Interviewer: The target is bacterial glutamyl-tRNA amidotransferase.

Target sequence: MAILDELNDALKEAMKTKEKAKLDAIRQVKSEIEEKRAEKGEDITDELVLGVIKSYVKKMTKAVEEYQSLGDRGTEMAEKIQFEIDFLGTWLPEQVSDEDVEKIVDEVLSEMGEVDISQMGKVIGAVMAKGDGIDGGTVSKIVKGKLS

Starting minibinder sequence: QRREYDRDDARFRFRLVRRFADEEREAGGSGERLRTAAEFAIPELRANGLEKEARELEALLERMR

Backbone model:
């Protein structure tokens, strides 16, 4: 199913359940999709839609960081914005930092107990199953370094 | 280049404050959360040349109870 179709389905559901935060988020993203389509004269593709969602989430993330820096005065606003980030992020693979990849590798190795380098493929597979946005090359490098 | 990047962020925050105002109005709230959001956003709007938006938020603050 195309991502635009998924957004339209989510919009219909949010209307039925009267989830205003979801309605607002989807409407903003759809407005930006149409603006970009008209500006570039492009068809609405999954690539265009994902690009718009990524940009919107990035702006929201910056806003969250600023409201969080206000302490208690900004907490409620940061929580509202974080909800939209989490909701829209369901369409995006989250980029996992090298530091966080290493933490995931350590967790998997702890869960599996004693493994050796001959089981490297099994370890890598278990790490990749922990989430999207995990770079397989980074995982391989870290796992190899830890099992050598 | 930095200034242009901050301008988009400031405009985005302006929209967020307007959304908070709508929510506060619908909920019958005191307006304190809206005041906090607007007071944070106004200096950033002005620093990025978004004077019309800054004035809109200032007018909103004056109408708060």
């Amino acid at each position: 199913m195309a991502i635009l179709d998924e957004l339209n389905d989510a919009l219909k559901e949010a209307m039925k359940t009267k989830e205003k935060a979801k309605l607002d988020a989807i409407r903003q993203v759809k407005s930006e999709i149409e603006e970009k389509r008209a500006e570039k004269g492009e068809d609405i593709t999954d690539e265009l839609v994902l690009g718009v969602i990524k940009s919107y989430v990035k702006k929201m993330t910056k806003a969250v960081e600023e409201y969080q820096s206000l302490g208690d005065r900004g907490t409620e606003m940061a929580e509202k914005i974080q909800f939209e980030i989490d909701f829209l992020g369901t369409w995006l693979p989250e980029q996992v930092s090298d530091e966080d990849v290493e933490k995931i590798v350590d967790e998997v190795l702890s869960e599996m107990g004693e493994v050796d380098i001959s089981q490297m493929g099994k370890v890598i597979g278990a790490v990749m199953a922990k989430g999207d946005g995990i770079d397989g090359g980074t995982v391989s490098k870290i796992v190899k370094g830890k099992l050598s | 280049q930095r200034r242009e990047y901050d301008r988009d962020d400031a405009r985005f925050r302006f929209r967020l404050v307007r959304r908070f105002a709508d929510e506060e109005r619908e909920a019958g709230g005191s307006g304190e959360r809206l005041r906090t959001a607007a007071e944070f956003a106004i200096p950033e709007l002005r620093a990025n040349g978004l004077e019309k938006e800054a004035r809109e938020l200032e007018a909103l603050l004056e109408r708060m109870r």

Designer: All the structures and outcomes here are predictions from a structural model, plausible but not verified by measurement.

Interviewer: What does Phe40Leu do, in the binder's second helix?

Designer: The modelled interface improves. Phe40 lies against the target's Leu70, whereas the smaller leucine rests on Glu66. In the first helix, binder Arg19 trades its salt bridge with target Asp24 for contact with Gln28 and a hydrogen bond to Tyr56, and binder Glu26 pairs with target Lys20. Removing the ring may let the whole binder settle differently. This mutant becomes the parent sequence.

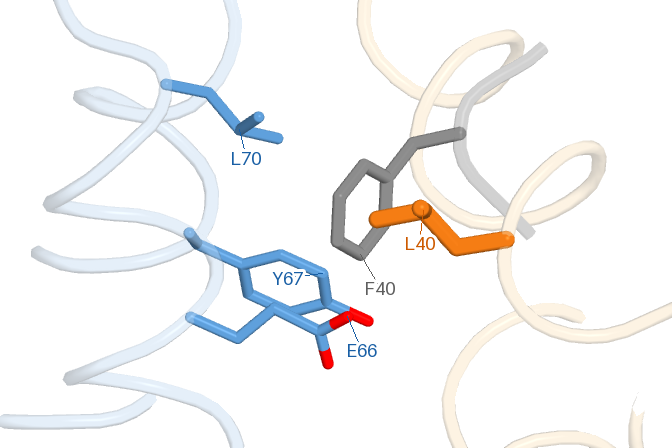
Phe40Leu near target Glu66, Tyr67 and Leu70, with the old side chain gray, the new one orange and the target's residues blue. Throughout, dashed lines are the polar contacts of just the one model drawn; the text follows the consensus of the predictions, so the two can differ.

Interviewer: What about Glu26Asp+Leu34His?

Designer: Computed binding holds about level. The shorter Asp26 loses the salt bridge to target Lys20, while His34 keeps the leucine's contact with target Met77 and adds a hydrogen bond to Tyr67. The loss and gain may cancel, or both may matter little. The parent sequence stays.

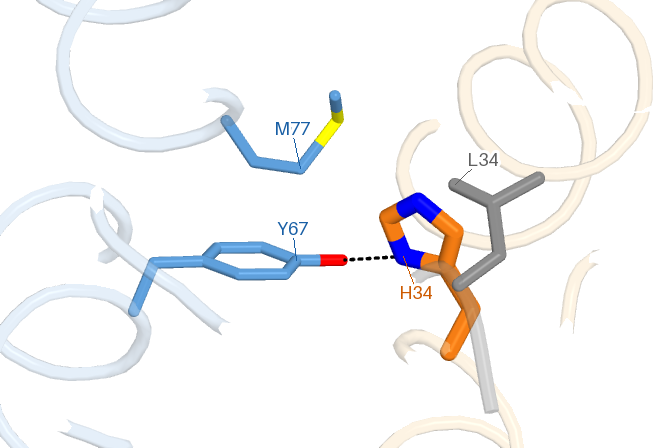
Leu34His beside target Tyr67 and Met77.

Interviewer: And Glu23Asp+Leu34Phe, one in each helix?

Designer: Computed binding goes up, and both are carried forward. Like the glutamate, Asp23 pairs with target Lys80 and sits near the like-charged Asp24, but it also bridges to Lys20, which binder Glu26 releases. Phe34 makes no lasting contact, although the leucine touched target Met77. Binder Arg33 and Thr36 now meet that methionine, Thr36 leaves target Leu70 and Arg73, and binder Phe20 reaches Tyr67. Neither substitution can take the credit alone.

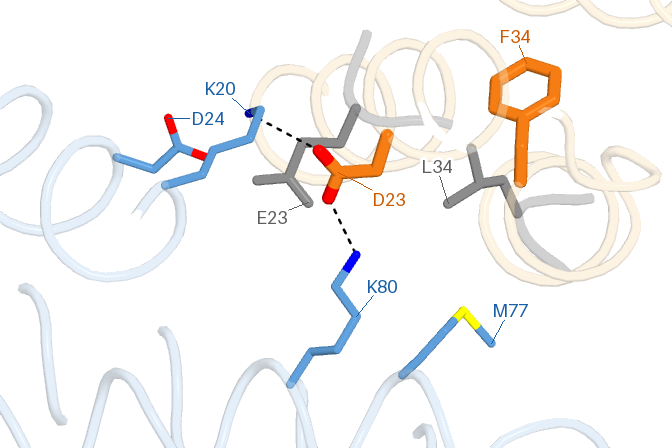
Glu23Asp+Leu34Phe with target Lys20, Asp24, Met77 and Lys80.

Interviewer: How does Arg15Ile+Phe20Leu fare, in the first helix?

Designer: The modelled interface deteriorates, so the pair is dropped. Arg15 forms a salt bridge with target Glu32, but the uncharged isoleucine only grazes Gln28. Phe20 spans target Tyr67, Met77 and Ile81, whereas leucine meets Met77 and Lys80. Binder Asp23 also loses its bridge to that lysine. Lost charge pairing and thinner hydrophobic cover could both contribute.

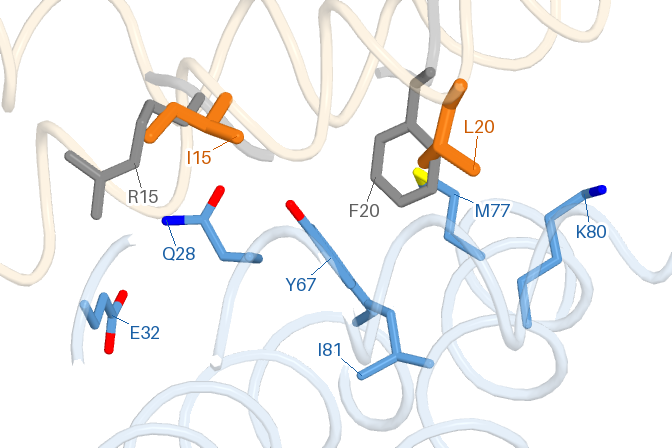
Arg15Ile+Phe20Leu with target Gln28, Glu32, Tyr67, Met77, Lys80 and Ile81.

Interviewer: What comes of Asp23Gln+Ala37Pro+Pro43Glu?

Designer: This mutant raises computed binding and becomes the parent sequence. Gln23 gives up the salt bridges to target Lys20 and Lys80, but lies along Lys20 and hydrogen bonds to Asp24. A neutral amide can donate a hydrogen bond where an acid would be repelled, which plausibly helps. Pro37 keeps the alanine's contact with target Tyr67 and adds Met77, while position 43 stays clear of the target. Binder Val17 and Phe34 also gather around Met77, although Phe20 lets go of target Tyr67 and Ile81. The gain belongs to the set as a whole.

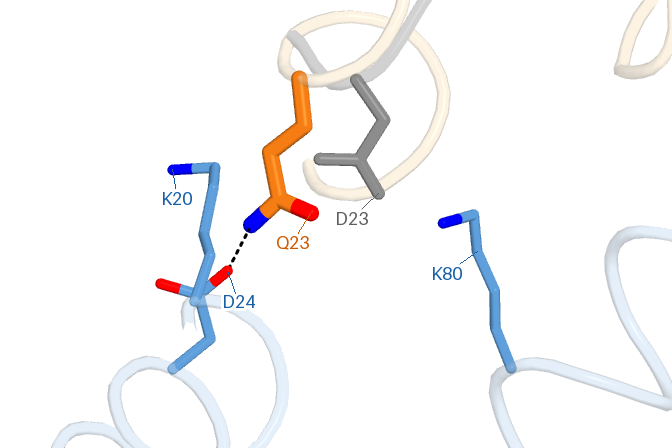
Asp23Gln among target Lys20, Asp24 and Lys80.

Interviewer: Where does Glu4Pro+Ala21Pro+Thr36Val lead?

Designer: To a steep fall in computed binding, so it is discarded. Positions 4 and 21 are off the interface before and after, and Val36 touches target Arg73 just as threonine does. Binder Arg19 shifts from target Gln28 to Asp24, but the contacts hardly explain such a fall. Proline lacks the backbone hydrogen that helical bonding needs, so the new prolines may disturb the first helix, particularly at position 21.

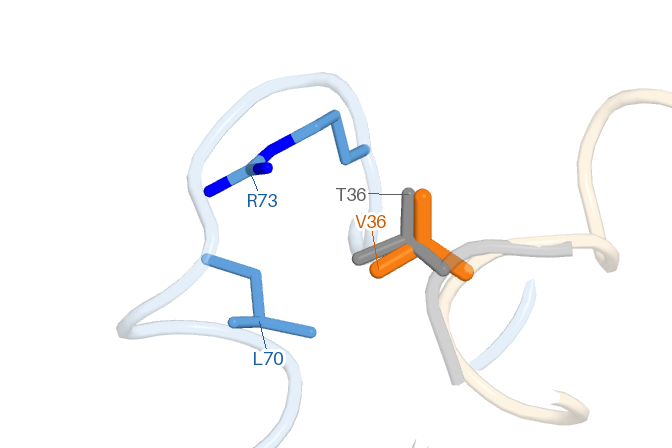
Thr36Val near target Leu70 and Arg73.

Interviewer: What happens with Leu16Pro+Thr36Val+Leu40Phe?

Designer: The modelled interface deteriorates badly, and the parent sequence stands. Pro16 still touches target Met60 and Ile81, Val36 stays on Arg73, and Phe40 spreads from Leu70 onto Glu66 and Tyr67. However, binder Arg19 loses its hydrogen bond to target Tyr56. A mid-helix proline is a likely culprit, but the mutant also undoes the helpful Phe40Leu and repeats Thr36Val.

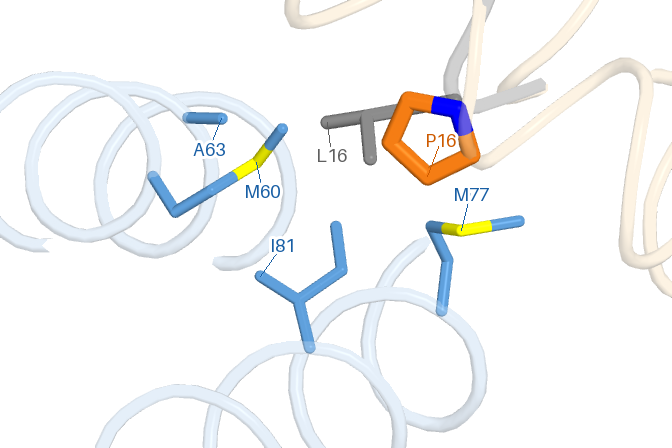
Leu16Pro facing target Met60, Ala63, Met77 and Ile81.

Interviewer: And the aromatic set Leu16Phe+Phe34Trp+Leu40Tyr?

Designer: Computed binding drops sharply, with no reliable placement of the binder, and the set is rejected. In the parent sequence, Leu16 sits on target Met60 and Ile81, Phe34 on Glu76, Met77 and Lys80, and Leu40 on Leu70. Enlarging them all at once may crowd the interface, but there are no trustworthy new contacts to show where.

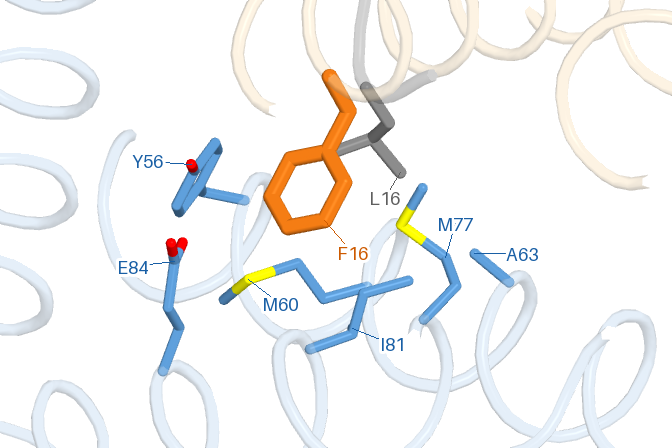
Leu16Phe with target Tyr56, Met60, Ala63, Met77, Ile81 and Glu84.

Interviewer: What does Arg19Gly do by itself?

Designer: It sends computed binding far down and is not kept. Arg19 lies against target Gln28, hydrogen bonds to Tyr56 and forms a salt bridge with Glu84. Glycine does none of this, and binder Asp9, Leu16 and Phe34 lose contacts too. The long, positive side chain appears to anchor the first helix, though glycine's flexibility may add to the damage.

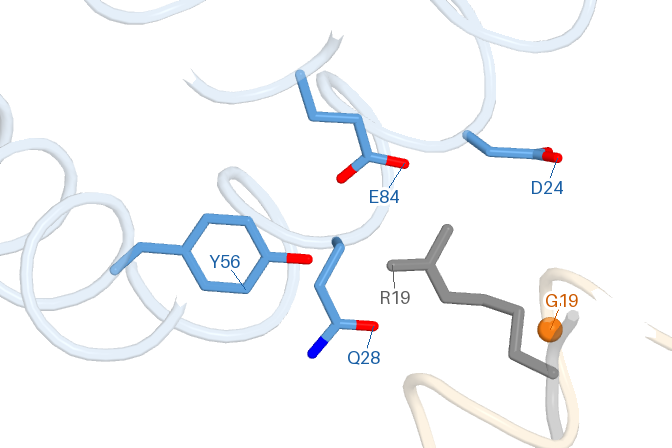
Arg19Gly near target Asp24, Gln28, Tyr56 and Glu84.

Interviewer: How about Arg13Lys+Leu16Tyr+Phe34Leu?

Designer: The modelled interface is about as good as before, and the parent sequence is retained. Lys13 preserves the salt bridge to target Glu66 but loses arginine's contact with Ala63 and Tyr67. Tyr16 reaches both of those and Met77, hydrogen bonds to Tyr67, and still covers Met60 and Ile81. Leu34 touches the same residues as the phenylalanine. So a ring can fit at position 16, at least in this company, but extra contacts need not bring a net gain.

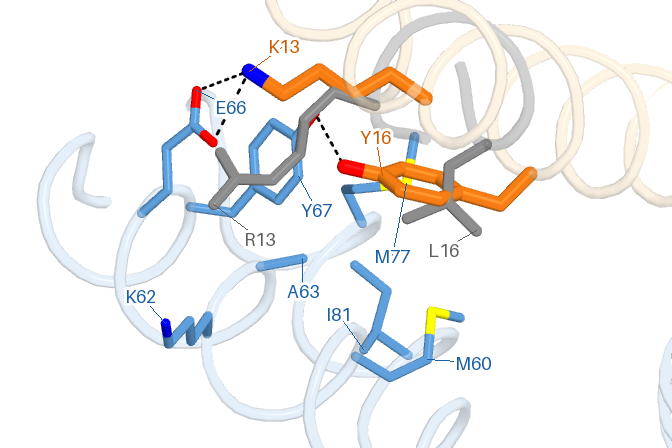
Arg13Lys+Leu16Tyr with target Met60, Ala63, Glu66, Tyr67, Met77 and Ile81.

Interviewer: What is the effect of Gln23Tyr+Thr36Glu?

Designer: A large drop in computed binding, so neither is kept. Tyr23 lies against target Lys20 and Lys80 but lacks glutamine's hydrogen bond to Asp24. Glu36 adds a salt bridge to the existing contact with target Arg73. Meanwhile, binder Val17 comes off target Met77, and Phe34 off Glu76. The new charge pair apparently cannot offset these losses.

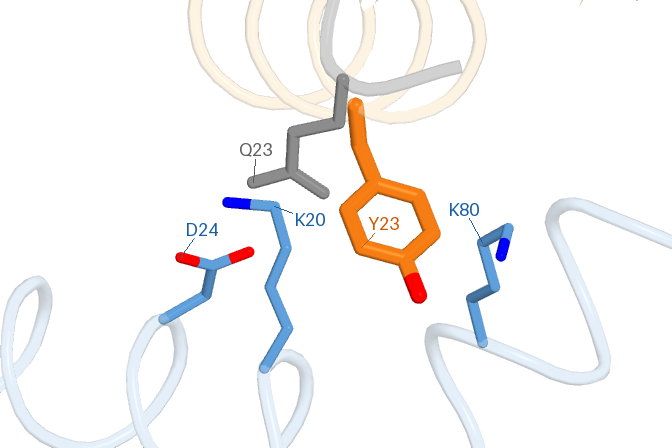
Gln23Tyr beside target Lys20, Asp24 and Lys80.

Interviewer: And Phe14Tyr, in the first helix?

Designer: Computed binding is essentially unchanged. Neither ring engages the target, so the added hydroxyl presumably has nothing to offer the interface. The parent sequence keeps its phenylalanine.

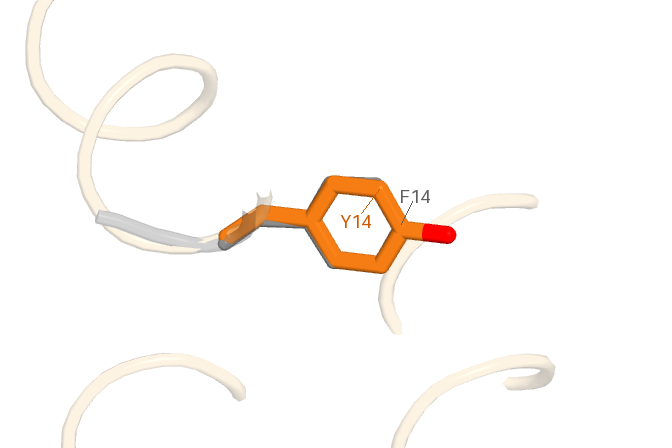
Phe14Tyr, with no target residue near enough to draw.

Interviewer: What about Val17Ala, a turn further along?

Designer: The modelled interface deteriorates greatly, and valine stays. Its branched side chain presses on target Met77, which alanine scarcely reaches. Binder Phe20 regains target Ile81 and binder Glu26 pairs with Lys20, yet these do not compensate. With no other substitution present, this suggests that snug hydrophobic filling beside Met77 matters a great deal.

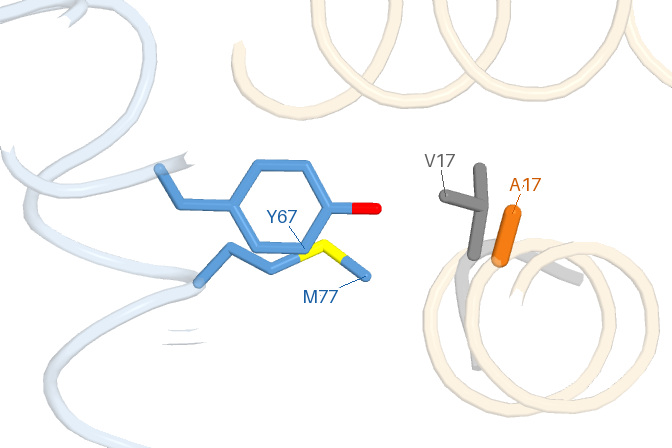
Val17Ala next to target Tyr67 and Met77.

Interviewer: How does Asp8Glu+Arg25Leu+Arg65Gln turn out?

Designer: Computed binding goes up, making this the parent sequence. Positions 8 and 25 are in the first helix and 65 is at the binder's tail. None holds a stable contact with the target before or after, so the contacts do not explain the gain. Helix stability or overall charge might be involved.

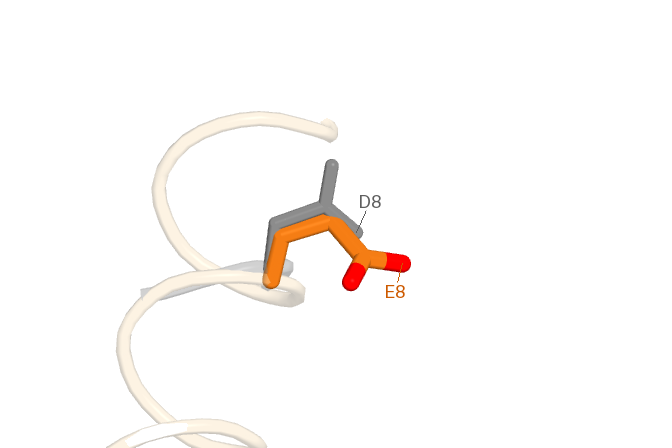
Asp8Glu, with no target residue within drawing range.

Interviewer: What does Phe12Asp+Phe20Trp+Thr36Gln give?

Designer: Much lower computed binding and no dependable bound arrangement, so it is set aside. Phe12 ordinarily covers target Tyr56, Met60 and Lys59, a largely nonpolar surface where a short acid would be costly to bury. Tryptophan could also crowd Phe20's place against target Met77 and Lys80, and glutamine could alter Thr36's fit against Arg73. Their shares cannot be separated.

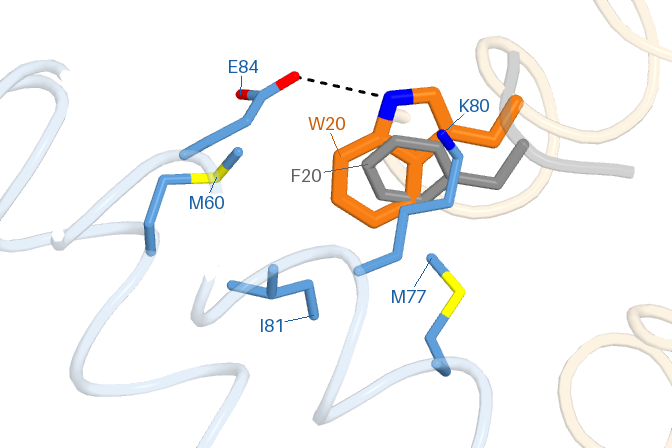
Phe20Trp with target Met60, Met77, Lys80, Ile81 and Glu84.

Interviewer: And Phe12Arg+Leu16Ser+Phe34Glu?

Designer: The modelled interface deteriorates severely, leaving the binder's position uncertain and the parent sequence in place. Phe12 and Leu16 share target Met60, and Phe34 covers Met77. Charged or small polar replacements probably strip away much of that hydrophobic contact. Arg12 might also be repelled by target Lys59, and Glu34 by Glu76.

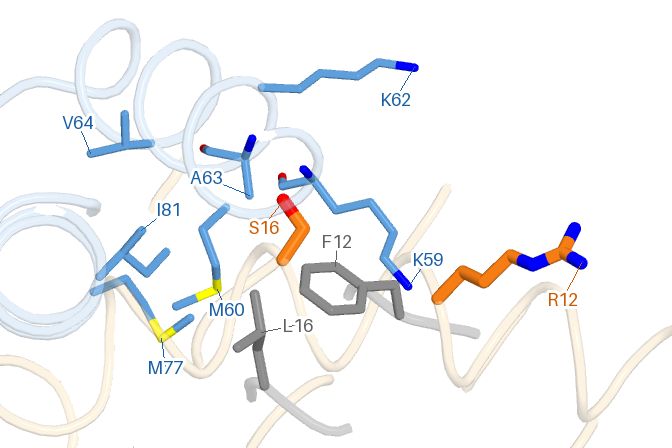
Phe12Arg+Leu16Ser laid onto the parent sequence's pose, near target Lys59, Met60, Lys62, Ala63, Met77 and Ile81.

Interviewer: What about Phe12Glu+Phe20Leu?

Designer: Computed binding goes down heavily, again without a credible docked structure, and the pair is dropped. Glutamate replaces the ring that lies on target Tyr56, Lys59 and Met60, while leucine offers less surface to Met77 and Lys80. Every mutant with a charge at position 12 fares this way, which points to a need for a hydrophobic residue, although each carries other substitutions.

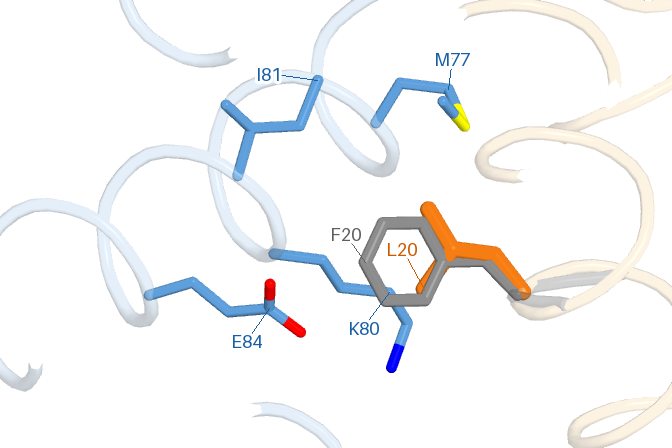
Phe20Leu laid onto the parent sequence's pose, near target Met77, Lys80, Ile81 and Glu84.

Interviewer: Which design is best overall?

Designer: The one that combines Asp8Glu+Glu23Gln+Arg25Leu+Leu34Phe+Ala37Pro+Phe40Leu+Pro43Glu+Arg65Gln, relative to the start. Its computed binding is far higher, and its interface is predicted with confidence.

Final sequence: QRREYDREDARFRFRLVRRFADQELEAGGSGERFRTPAELAIEELRANGLEKEARELEALLERMQ

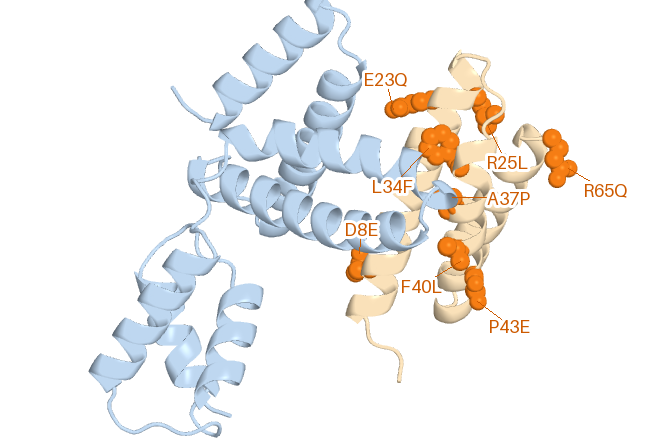
The final complex, with the target pale blue, the binder pale orange and side chains that differ from the start as orange spheres.

Interviewer: So what does this target want from a binder?

Designer: The predictions favor hydrophobic cover across its helices. Binder Phe12 and Leu16 cover target Tyr56, Met60 and Ile81, while binder Val17, Phe20, Phe34 and Pro37 surround Met77. Single substitutions support valine over alanine at 17 and leucine over phenylalanine at 40, which ends up on target Leu70. Positions 16 and 34 seem to allow some variety.

Around that patch, the predictions favor matched polar partners, most clearly binder Arg19 for target Tyr56 and Glu84. With less direct evidence, they favor a positive residue at 13 for target Glu66, arginine at 33 for Glu76, and a neutral hydrogen bond donor at 23 for Asp24.

They argue against trimming Val17 or Arg19. From combined mutants only, they also argue against charge at 12, shrinking Phe20, replacing Thr36, enlarging several interface side chains together, and putting proline within the first helix.